Antibody Fv designs against a Heimdallarchaeota PadR protein

The target was the transcription regulator PadR N-terminal domain-containing protein from a Heimdallarchaeota archaeon.

Target sequence: MDELEDQYSKWKGQLNRGLIEFVTLLLLRKERHGYDILQLIRANIPVAEEIADGPIYALLSRLKHRGFLSSKLLQKQGKNRRYFSLTSSGVNLLQKMLQDWEIITSAIGEFQDISES

Starting Fv, numbered sequentially along each chain: VH: EVQLQESGPSLVKPSQTLSLTCSVTGDSVSRRSWSWIRKFPGNKLEYMGYIRSNGDTYYHPSLKSRISITRDTSKNQYYLQLNSVTTEDTATYYCARGQLDYWGQGTSVTVSS VL: DIVLTQSPATLSVTPGDSVSLSCRASQSLLISLHWYQQKSHESPRLLIKYGTVLRSGIPSRFSGSGSGTDFTLSINSVETEDFGMYFCQQDDDLPYTFGGGTKLEIK

This is the structural model for those sequences.
């Protein structure tokens, strides 16, 4: 029981590192602020339900620094919030990830169908 | 492999309710969004609406007063209900997985007296 | 509503020809444009996602290009099984919409 839960937790952690970056870019096909991204991930990706705020904001900052995102301050309902969107480099990166995702999911489906008899 | 299959009446009288079932195998109705699309005579496709994994629905504005999309996760099915049909609702109805990557075979529905 | 305009409405070709089908959007979709094939008496079949991503299992003679408002589906060396209807579809904004289609037919 303890060994099962520990191994599952480790696997979830490893999976989330790359997955969250991909999903963040996917969500940013629409302009969004960081908290919106966090809440969408928590609500829709069970393995990432407990992701903390810090990793999301660190990811956004890194992607912006590398030129894949741009940001601007927008005032909504009296609050200034930093909204992010994809640059053209960010769009290109997302399209490469989407292509690889297609290949990965197809391969997993094939592995599930492999017969050993 | 994900498979979808529509079932329901092929003929419905005006003013009645059209009720269709989509039976899903190879995936779970509770894990994804699921859609209804219809194709009118003349090859015009209309996206009717969806139900999300959390149960939230979206309906095309022109249908919002008449449409309901529901599901039964224990049967792995989801449903279309379209009230007060007219001859303009005559179409082939498709169920499809949320990314529209898997479609049912389609079911032809005629609304006529 | 986002309008998708496909052209030409009909394209008559001989097997072996290479063709391009156009889809223009009434506003930017960024990359949220997808291509489907529908043959007679069949369901629509997803070919291309997000403007450029070829779905697994679709022959490599199919390719997609474009972003924003102008999208193209290309078929390099058309085969006899490729004849039928082709639709573009957007999921950038609700309601999701389809183009009017291009019929690819044998000359």
């Amino acid at each position: 029981m303890d060994e099962l839960e520990d191994q599952y937790s480790k696997w979830k952690g490893q999976l989330n590192r790359g997955l969250i970056e991909f999903v963040t870019l996917l969500l940013l096909r629409k302009e969004r602020h960081g908290y919106d991204i966090l809440q969408l991930i928590r609500a829709n990706i069970p393995v990432a339900e407990e992701i903390a705020d810090g990793p999301i904001y660190a990811l956004l900052s890194r992607l912006k620094h590398r030129g894949f995102l741009s940001s601007k301050l927008l005032q909504k309902q009296g609050k200034n919030r930093r909204y992010f969107s994809l640059t053209s480099s960010g769009v290109n990166l997302l399209q490469k990830m989407l292509q690889d995702w297609e290949i990965i999911t197809s391969a997993i489906g094939e592995f599930q169908d492999i017969s050993e008899s | 492999e994900v498979q979808l299959q529509e079932s329901g009446p092929s003929l419905v009288k005006p003013s009645q309710t059209l009720s269709l079932t989509c039976s899903v195998t190879g995936d779970s109705v509770s894990r994804r969004s699921w859609s209804w699309i219809r194709k009118f005579p003349g090859n015009k496709l209309e996206y009717m609406g969806y139900i999300r994994s959390n149960g939230d629905t979206y309906y095309h504005p022109s249908l919002k007063s008449r449409i309901s999309i529901t599901r039964d996760t224990s049967k792995n099915q989801y449903y279309l209900q379209l009230n007060s049909v007219t001859t303009e609702d005559t179409a082939t109805y498709y169920c499809a997985r949320g990314q529209l990557d898997y479609w049912g075979q389609g079911t032809s529905v005629t609304v006529s007296s | 509503d986002i309008v998708l305009t496909q052209s030409p409405a009909t394209l008559s070709v001989t097997p072996g020809d290479s063709v391009s089908l156009s889809c223009r959007a009434s506003q930017s979709l960024l990359i949220s444009l997808h291509w489907y094939q529908q043959k007679s008496h069949e369901s629509p079949r997803l070919l291309i996602k997000y403007g450029t991503v070829l779905r697994s299992g679709i022959p490599s003679r199919f390719s997609g290009s474009g972003s924003g408002t102008d999208f193209t589906l290309s078929i390099n060396s058309v085969e006899t099984e490729d004849f039928g209807m082709y639709f573009c579809q957007q999921d950038d904004d609700l309601p999701y919409t389809f183009g009017g289609g291009t019929k690819l037919e044998i000359k």

All structures and effects on binding were computed from a model of the interface, not measured.

1. Light K49Y was predicted to bind more tightly than the starting design. At this framework position, a salt bridge to target Glu102 gave way to a tyrosine that both hydrogen-bonded to the glutamate and lay against it. Light Tyr50 also gained packing and a hydrogen bond with target Arg29, and the light Leu54 backbone bonded to target Gln99, suggesting that the ring helped seat CDR-L2. This design became the template, the best so far and the basis for further substitutions.

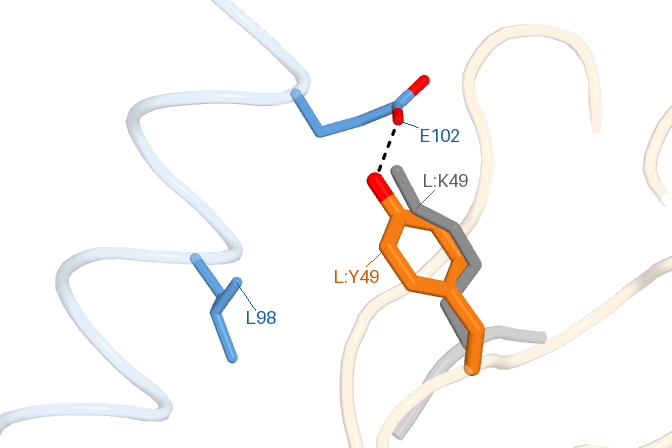
Light K49Y near target Leu98 and Glu102, with the old side chain gray, the new one orange and target residues blue. Here and below, any dashes link polar atoms that lie close in one sampled model; the text follows the consensus of the predictions, so the two can differ.

2. With light L30H, Y50R, G51E and L54D, predicted binding was far weaker, and the Fv could not be placed reliably. In the template, light Leu30 rested on target Arg29 and Val91, and light Tyr50 on target Leu26, Arg29 and Leu98. Polar or charged replacements probably suited this largely nonpolar surface poorly, though no single substitution could be blamed.

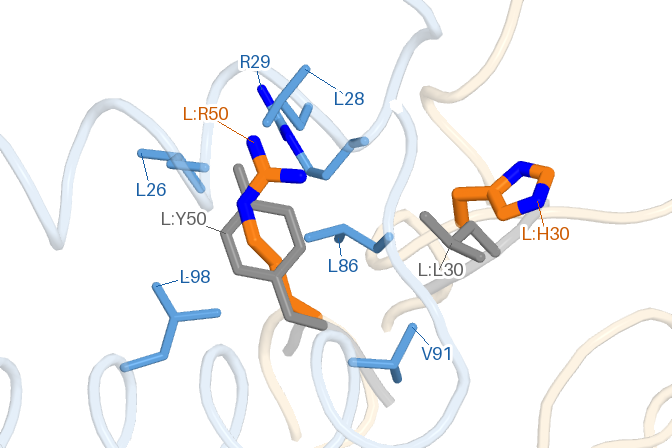
Light Y50R and L30H, laid onto the template's pose, near target Leu26, Arg29, Val91 and Leu98.

3. Light I31Q with Y49R was predicted to bind much more weakly than the template. No dependable structure emerged. Glutamine put a polar amide where light Ile31 had fitted against target Arg29, Leu94 and Gln95, while arginine removed the ring beside target Glu102. Offering that glutamate an opposite charge was evidently not enough.

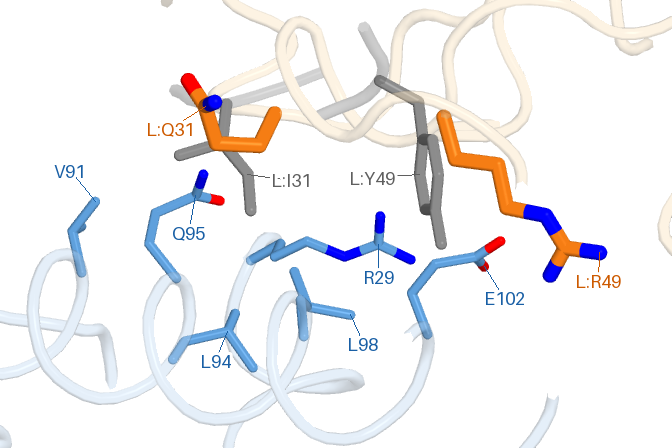
Light I31Q and Y49R with target Arg29, Leu94, Gln95 and Glu102.

4. The pair light I31S and Y50G weakened predicted binding greatly and left the orientation uncertain. The original side chains had together covered target Arg29 and the helical residues Leu94 and Leu98. Serine and glycine presumably lacked the bulk to do the same.

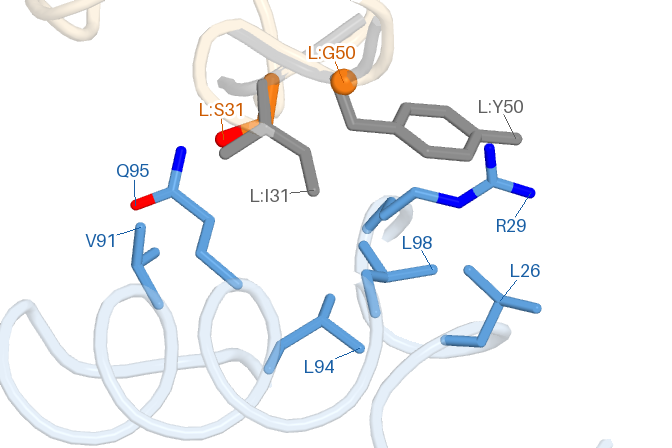
Light I31S and Y50G, superimposed on the template's pose, near target Leu26, Arg29, Leu94 and Leu98.

5. A design combining heavy R32N with light L29I, I31L and Y49K was predicted to bind far more weakly. Its contacts could not be assigned. Heavy Arg32 and light Leu29 had made no consistent contact, so the likelier causes were the altered branching at light 31 and the return to lysine beside target Glu102.

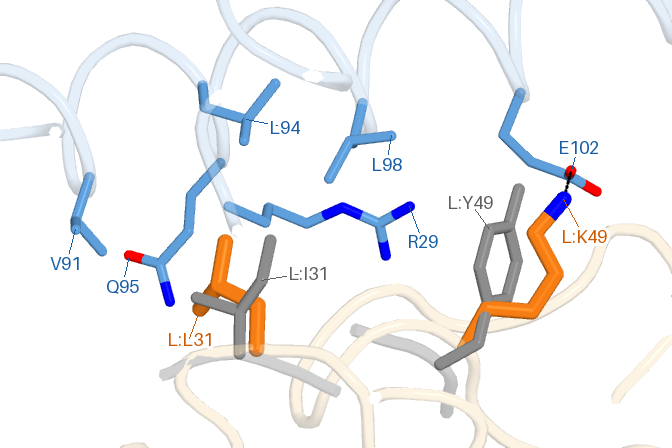
Light I31L and Y49K with target Arg29, Leu94, Gln95 and Glu102.

6. Light L30N and S56L gave much weaker predicted binding, with no well-defined complex. Asparagine made the contact with target Val91 polar, and leucine removed the hydroxyl of light Ser56, a residue that had hydrogen-bonded to target Glu102 and Ser106. Either mismatch could have caused the loss.

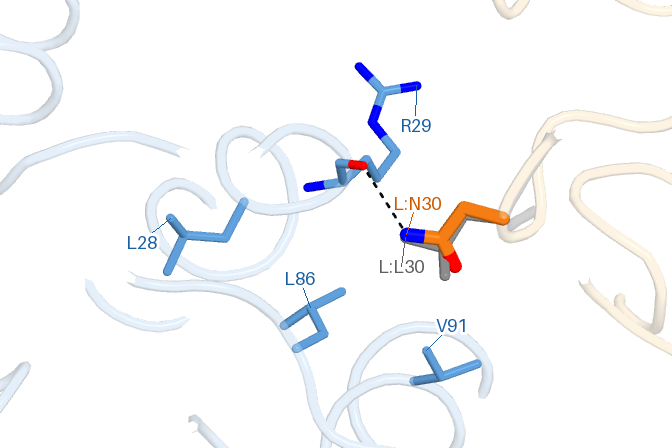
Light L30N near target Leu28, Arg29, Leu86 and Val91.

7. After light L30K and L54R, the Fv was predicted to bind more weakly. Light Lys30 still lay against target Arg29 but lost target Val91, whereas light Arg54 kept the backbone hydrogen bond to target Gln99. The cost therefore seemed to lie at light 30, with less nonpolar contact and a positive charge beside an arginine.

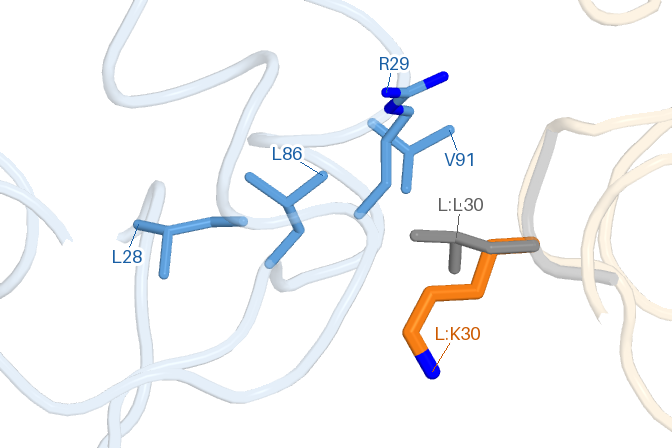
Light L30K near target Leu28, Arg29, Leu86 and Val91.

8. Light I31V alone was predicted to bind far more weakly than the template, and no reliable arrangement was found. Valine keeps the beta branch and hydrophobic character of isoleucine but is one carbon smaller. That so small a change cost so much suggested that the site formed by target Arg29, Leu94 and Gln95 needed isoleucine's full reach.

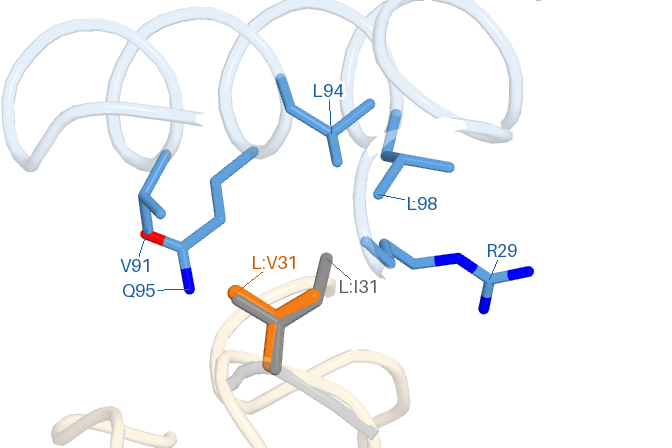
Light I31V among target Arg29, Val91, Leu94, Gln95 and Leu98.

9. Together, light L30V, Y49G, G51S and T52R weakened predicted binding. Light Val30 only grazed target Arg29 and Val91, light Gly49 lost target Glu102, and light Ile31 and Tyr50 came away from target Arg29. Light Ser51, like the glycine, hardly reached target Gln95. New hydrogen bonds joined light Arg52 to target Gln95 and light Ser32 to target Arg29, and light Asp93 formed a salt bridge with target Lys30. These polar gains apparently did not repay the lost packing.

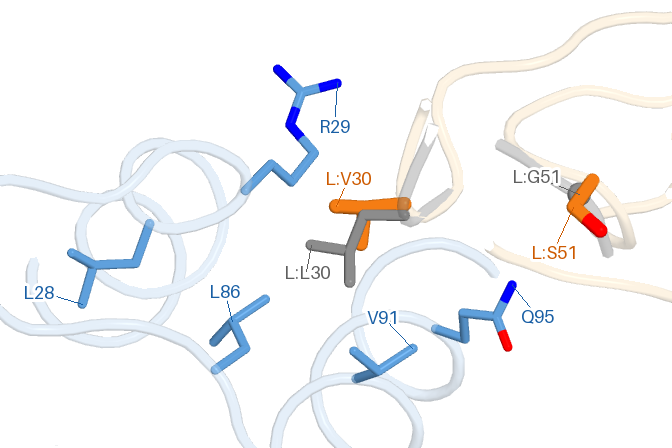
Light L30V and G51S with target Arg29, Val91 and Gln95.

10. Heavy R31N plus light I31M, Y49K and D93E was predicted to bind much more weakly, without a trustworthy pose. Neither heavy Arg31 nor light Asp93 had steadily engaged the target in the template. Flexible methionine may have filled the light Ile31 site poorly, adding to the loss of light Tyr49.

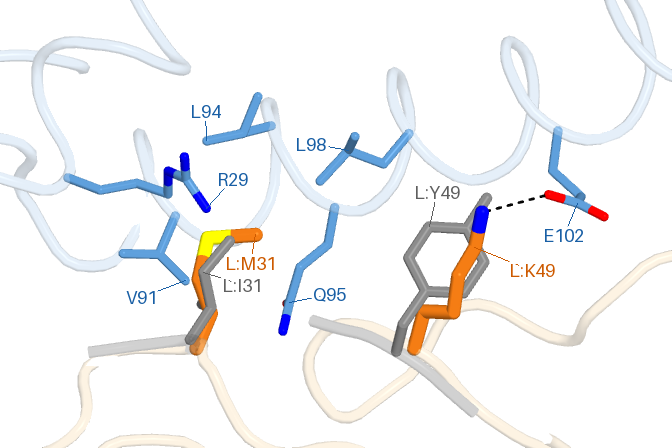
Light I31M and Y49K with target Arg29, Leu94, Gln95 and Glu102.

11. For light I31A, Y49F, V53T and L54M, predicted binding was far weaker and the interface unresolved. Alanine removed most of the light Ile31 side chain, and phenylalanine lacked the hydroxyl to bond with target Glu102. Threonine added polarity where light Val53 had met target Leu98 and Gln99. Given design 8, the alanine might have been sufficient.

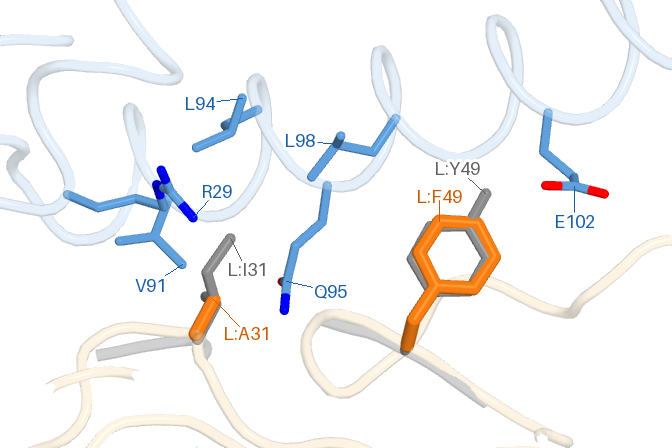
Light I31A and Y49F, laid onto the template's pose, near target Arg29, Leu94, Gln95 and Glu102.

12. The design with light S32W, T52W, S56Y and D92E was predicted to bind far more weakly and had no settled placement. Large aromatics replaced small residues next to target Arg29, Gln95 and Glu102, so crowding was a plausible cause. Lengthening light Asp92 might also have disturbed its salt bridge with target Lys30.

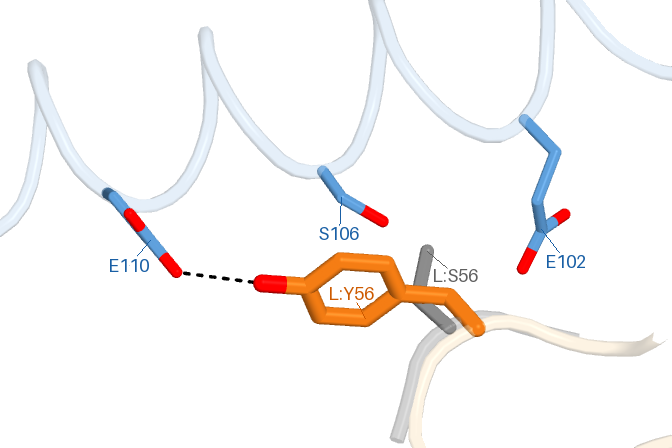
Light S56Y near target Glu102, Ser106 and Glu110.

13. Light L30F and Y49R made predicted binding much weaker, leaving the new contacts unknown. Phenylalanine kept light 30 hydrophobic, but its rigid ring may not have fitted against target Arg29 and Val91. Its effect could not be separated from that of losing light Tyr49.

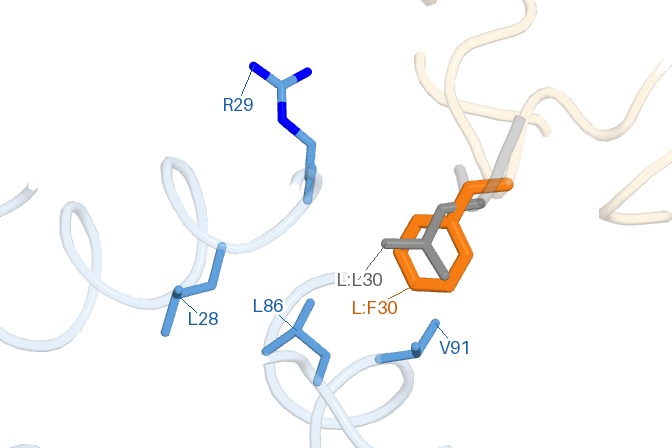
Light L30F near target Leu28, Arg29, Leu86 and Val91.

14. With light I31F, Y49K, V53L and D92R, the Fv was predicted to bind far more weakly and could not be positioned with confidence. The substitutions enlarged side chains facing target Leu94 and Leu98, removed the ring at target Glu102 and reversed the charge facing target Lys30. Their individual shares remained unclear.

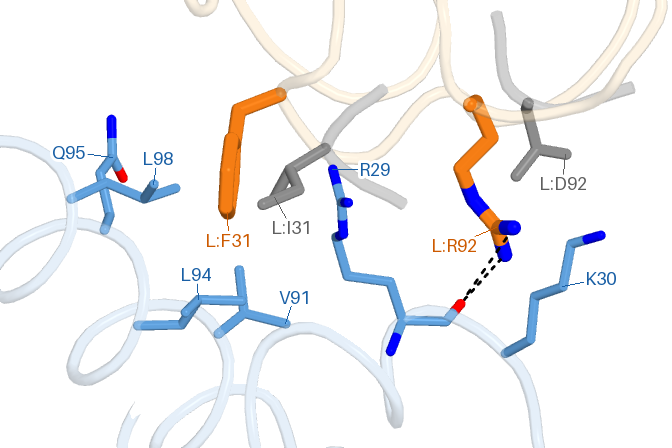
Light I31F and D92R with target Arg29, Lys30, Leu94 and Gln95.

15. Light Y50F with L54I was predicted to bind more tightly and became the template. Light Phe50 lost the hydrogen bond to target Arg29 but still packed against target Leu26, Arg29 and Leu98. The backbone bonds from light 50 and 54 to target Gln95 and Gln99 also persisted. The ring thus seemed to matter more than the hydroxyl, although the contacts did not explain the gain or show which substitution produced it.

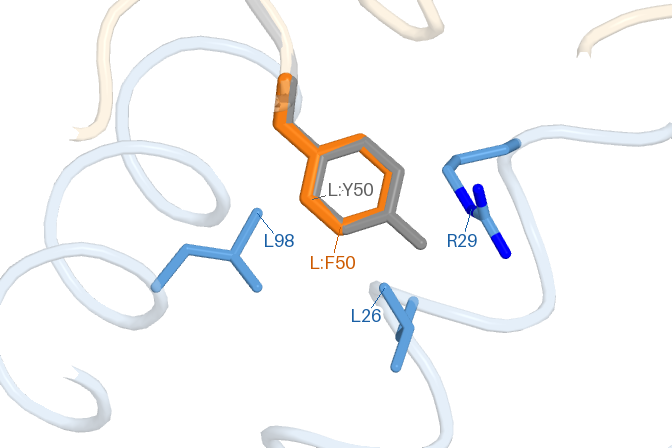
Light Y50F beside target Leu26, Arg29 and Leu98.

16. Light S32T, G51Y, I54L and S56T led to far weaker predicted binding than the new template, with no reliable geometry. Tyrosine may have lacked room where light Gly51 had skimmed target Gln95. Threonine kept a hydroxyl at light 56, but its added methyl could have upset the bonds to target Glu102 and Ser106.

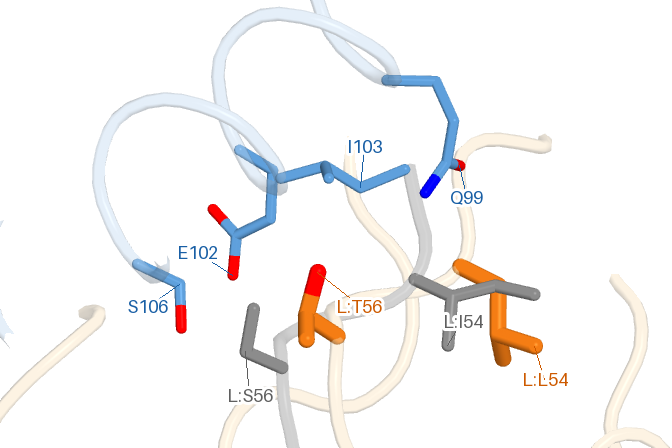
Light S56T and I54L with target Gln99, Glu102, Ile103 and Ser106.

17. Heavy R32N and Q99A with light S32D and D92R gave tighter predicted binding, and all were carried into the template. Light Ser32 had only brushed target Arg29, whereas aspartate formed a salt bridge with it. Light Arg92 gave up the salt bridge to target Lys30, kept its backbone bond to that residue and added a hydrogen bond to the backbone of target Arg29. Neither heavy position made steady contact before or after, so the gain probably arose around Arg29, though no substitution was tested alone.

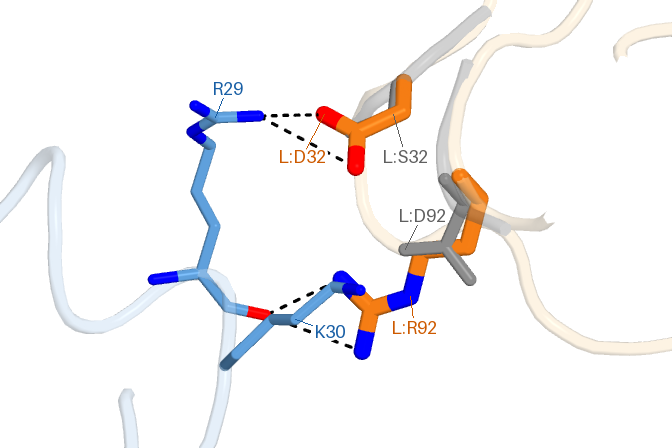
Light D92R and S32D with target Arg29 and Lys30.

18. Light T52S with S56D was predicted to bind much more weakly than that template. At light 52, packing on target Gln95 gave way to a hydrogen bond. Light Asp56 lay against target Glu102 and Ser106 and kept both its backbone bond to Glu102 and the bond to Ser106, but the side-chain bond to Glu102 was lost. Repulsion between the neighboring carboxylates was a likely contributor.

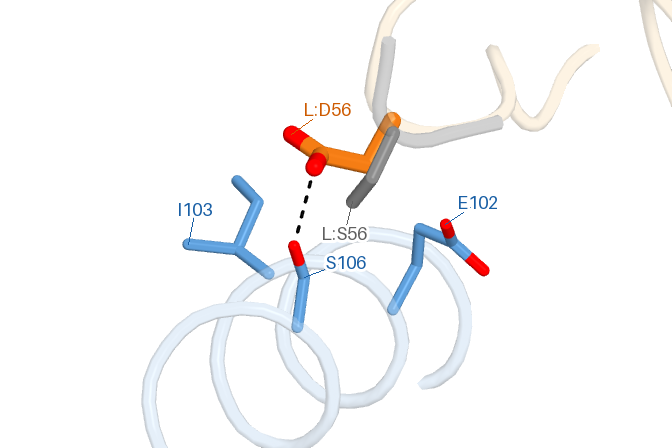
Light S56D near target Glu102, Ile103 and Ser106.

Design 17 was the best overall, carrying heavy R32N and Q99A and light S32D, K49Y, Y50F, L54I and D92R. It was predicted to bind far more tightly than the starting design, and its interface was modelled with moderate confidence.

Final Fv: VH: EVQLQESGPSLVKPSQTLSLTCSVTGDSVSRNSWSWIRKFPGNKLEYMGYIRSNGDTYYHPSLKSRISITRDTSKNQYYLQLNSVTTEDTATYYCARGALDYWGQGTSVTVSS VL: DIVLTQSPATLSVTPGDSVSLSCRASQSLLIDLHWYQQKSHESPRLLIYFGTVIRSGIPSRFSGSGSGTDFTLSINSVETEDFGMYFCQQDRDLPYTFGGGTKLEIK

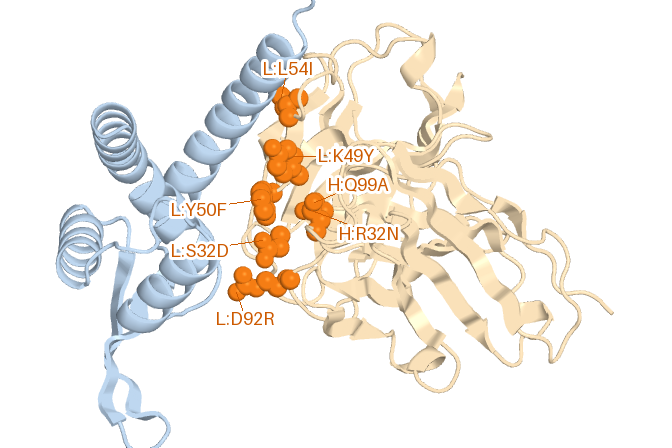
The final complex, with the target pale blue, the binder pale orange and side chains that differ from the start as orange spheres.

The predictions favored a light-chain interface spanning target Arg29 and Lys30 and the helical surface from Val91 to Ser106. Its nonpolar part used light Leu30 against target Val91, light Ile31 against target Leu94, and light Phe50 and Val53 against target Leu98. Single substitutions gave the clearest support for isoleucine over valine at light 31 and tyrosine over lysine at light 49. Around this core, the favored arrangement had an acid at light 32 for target Arg29, an arginine at light 92 reaching the target backbone, and a small, neutral serine at light 56 for target Glu102 and Ser106. Light 54 made its contact through the backbone.

The predictions argued against replacing light Ile31 or giving up the rings at light 49 and 50. On the less direct evidence of combined substitutions, they also disfavored polar or differently sized residues at light 30, large aromatics at light 32, 51 and 52, and added bulk or a negative charge at light 56.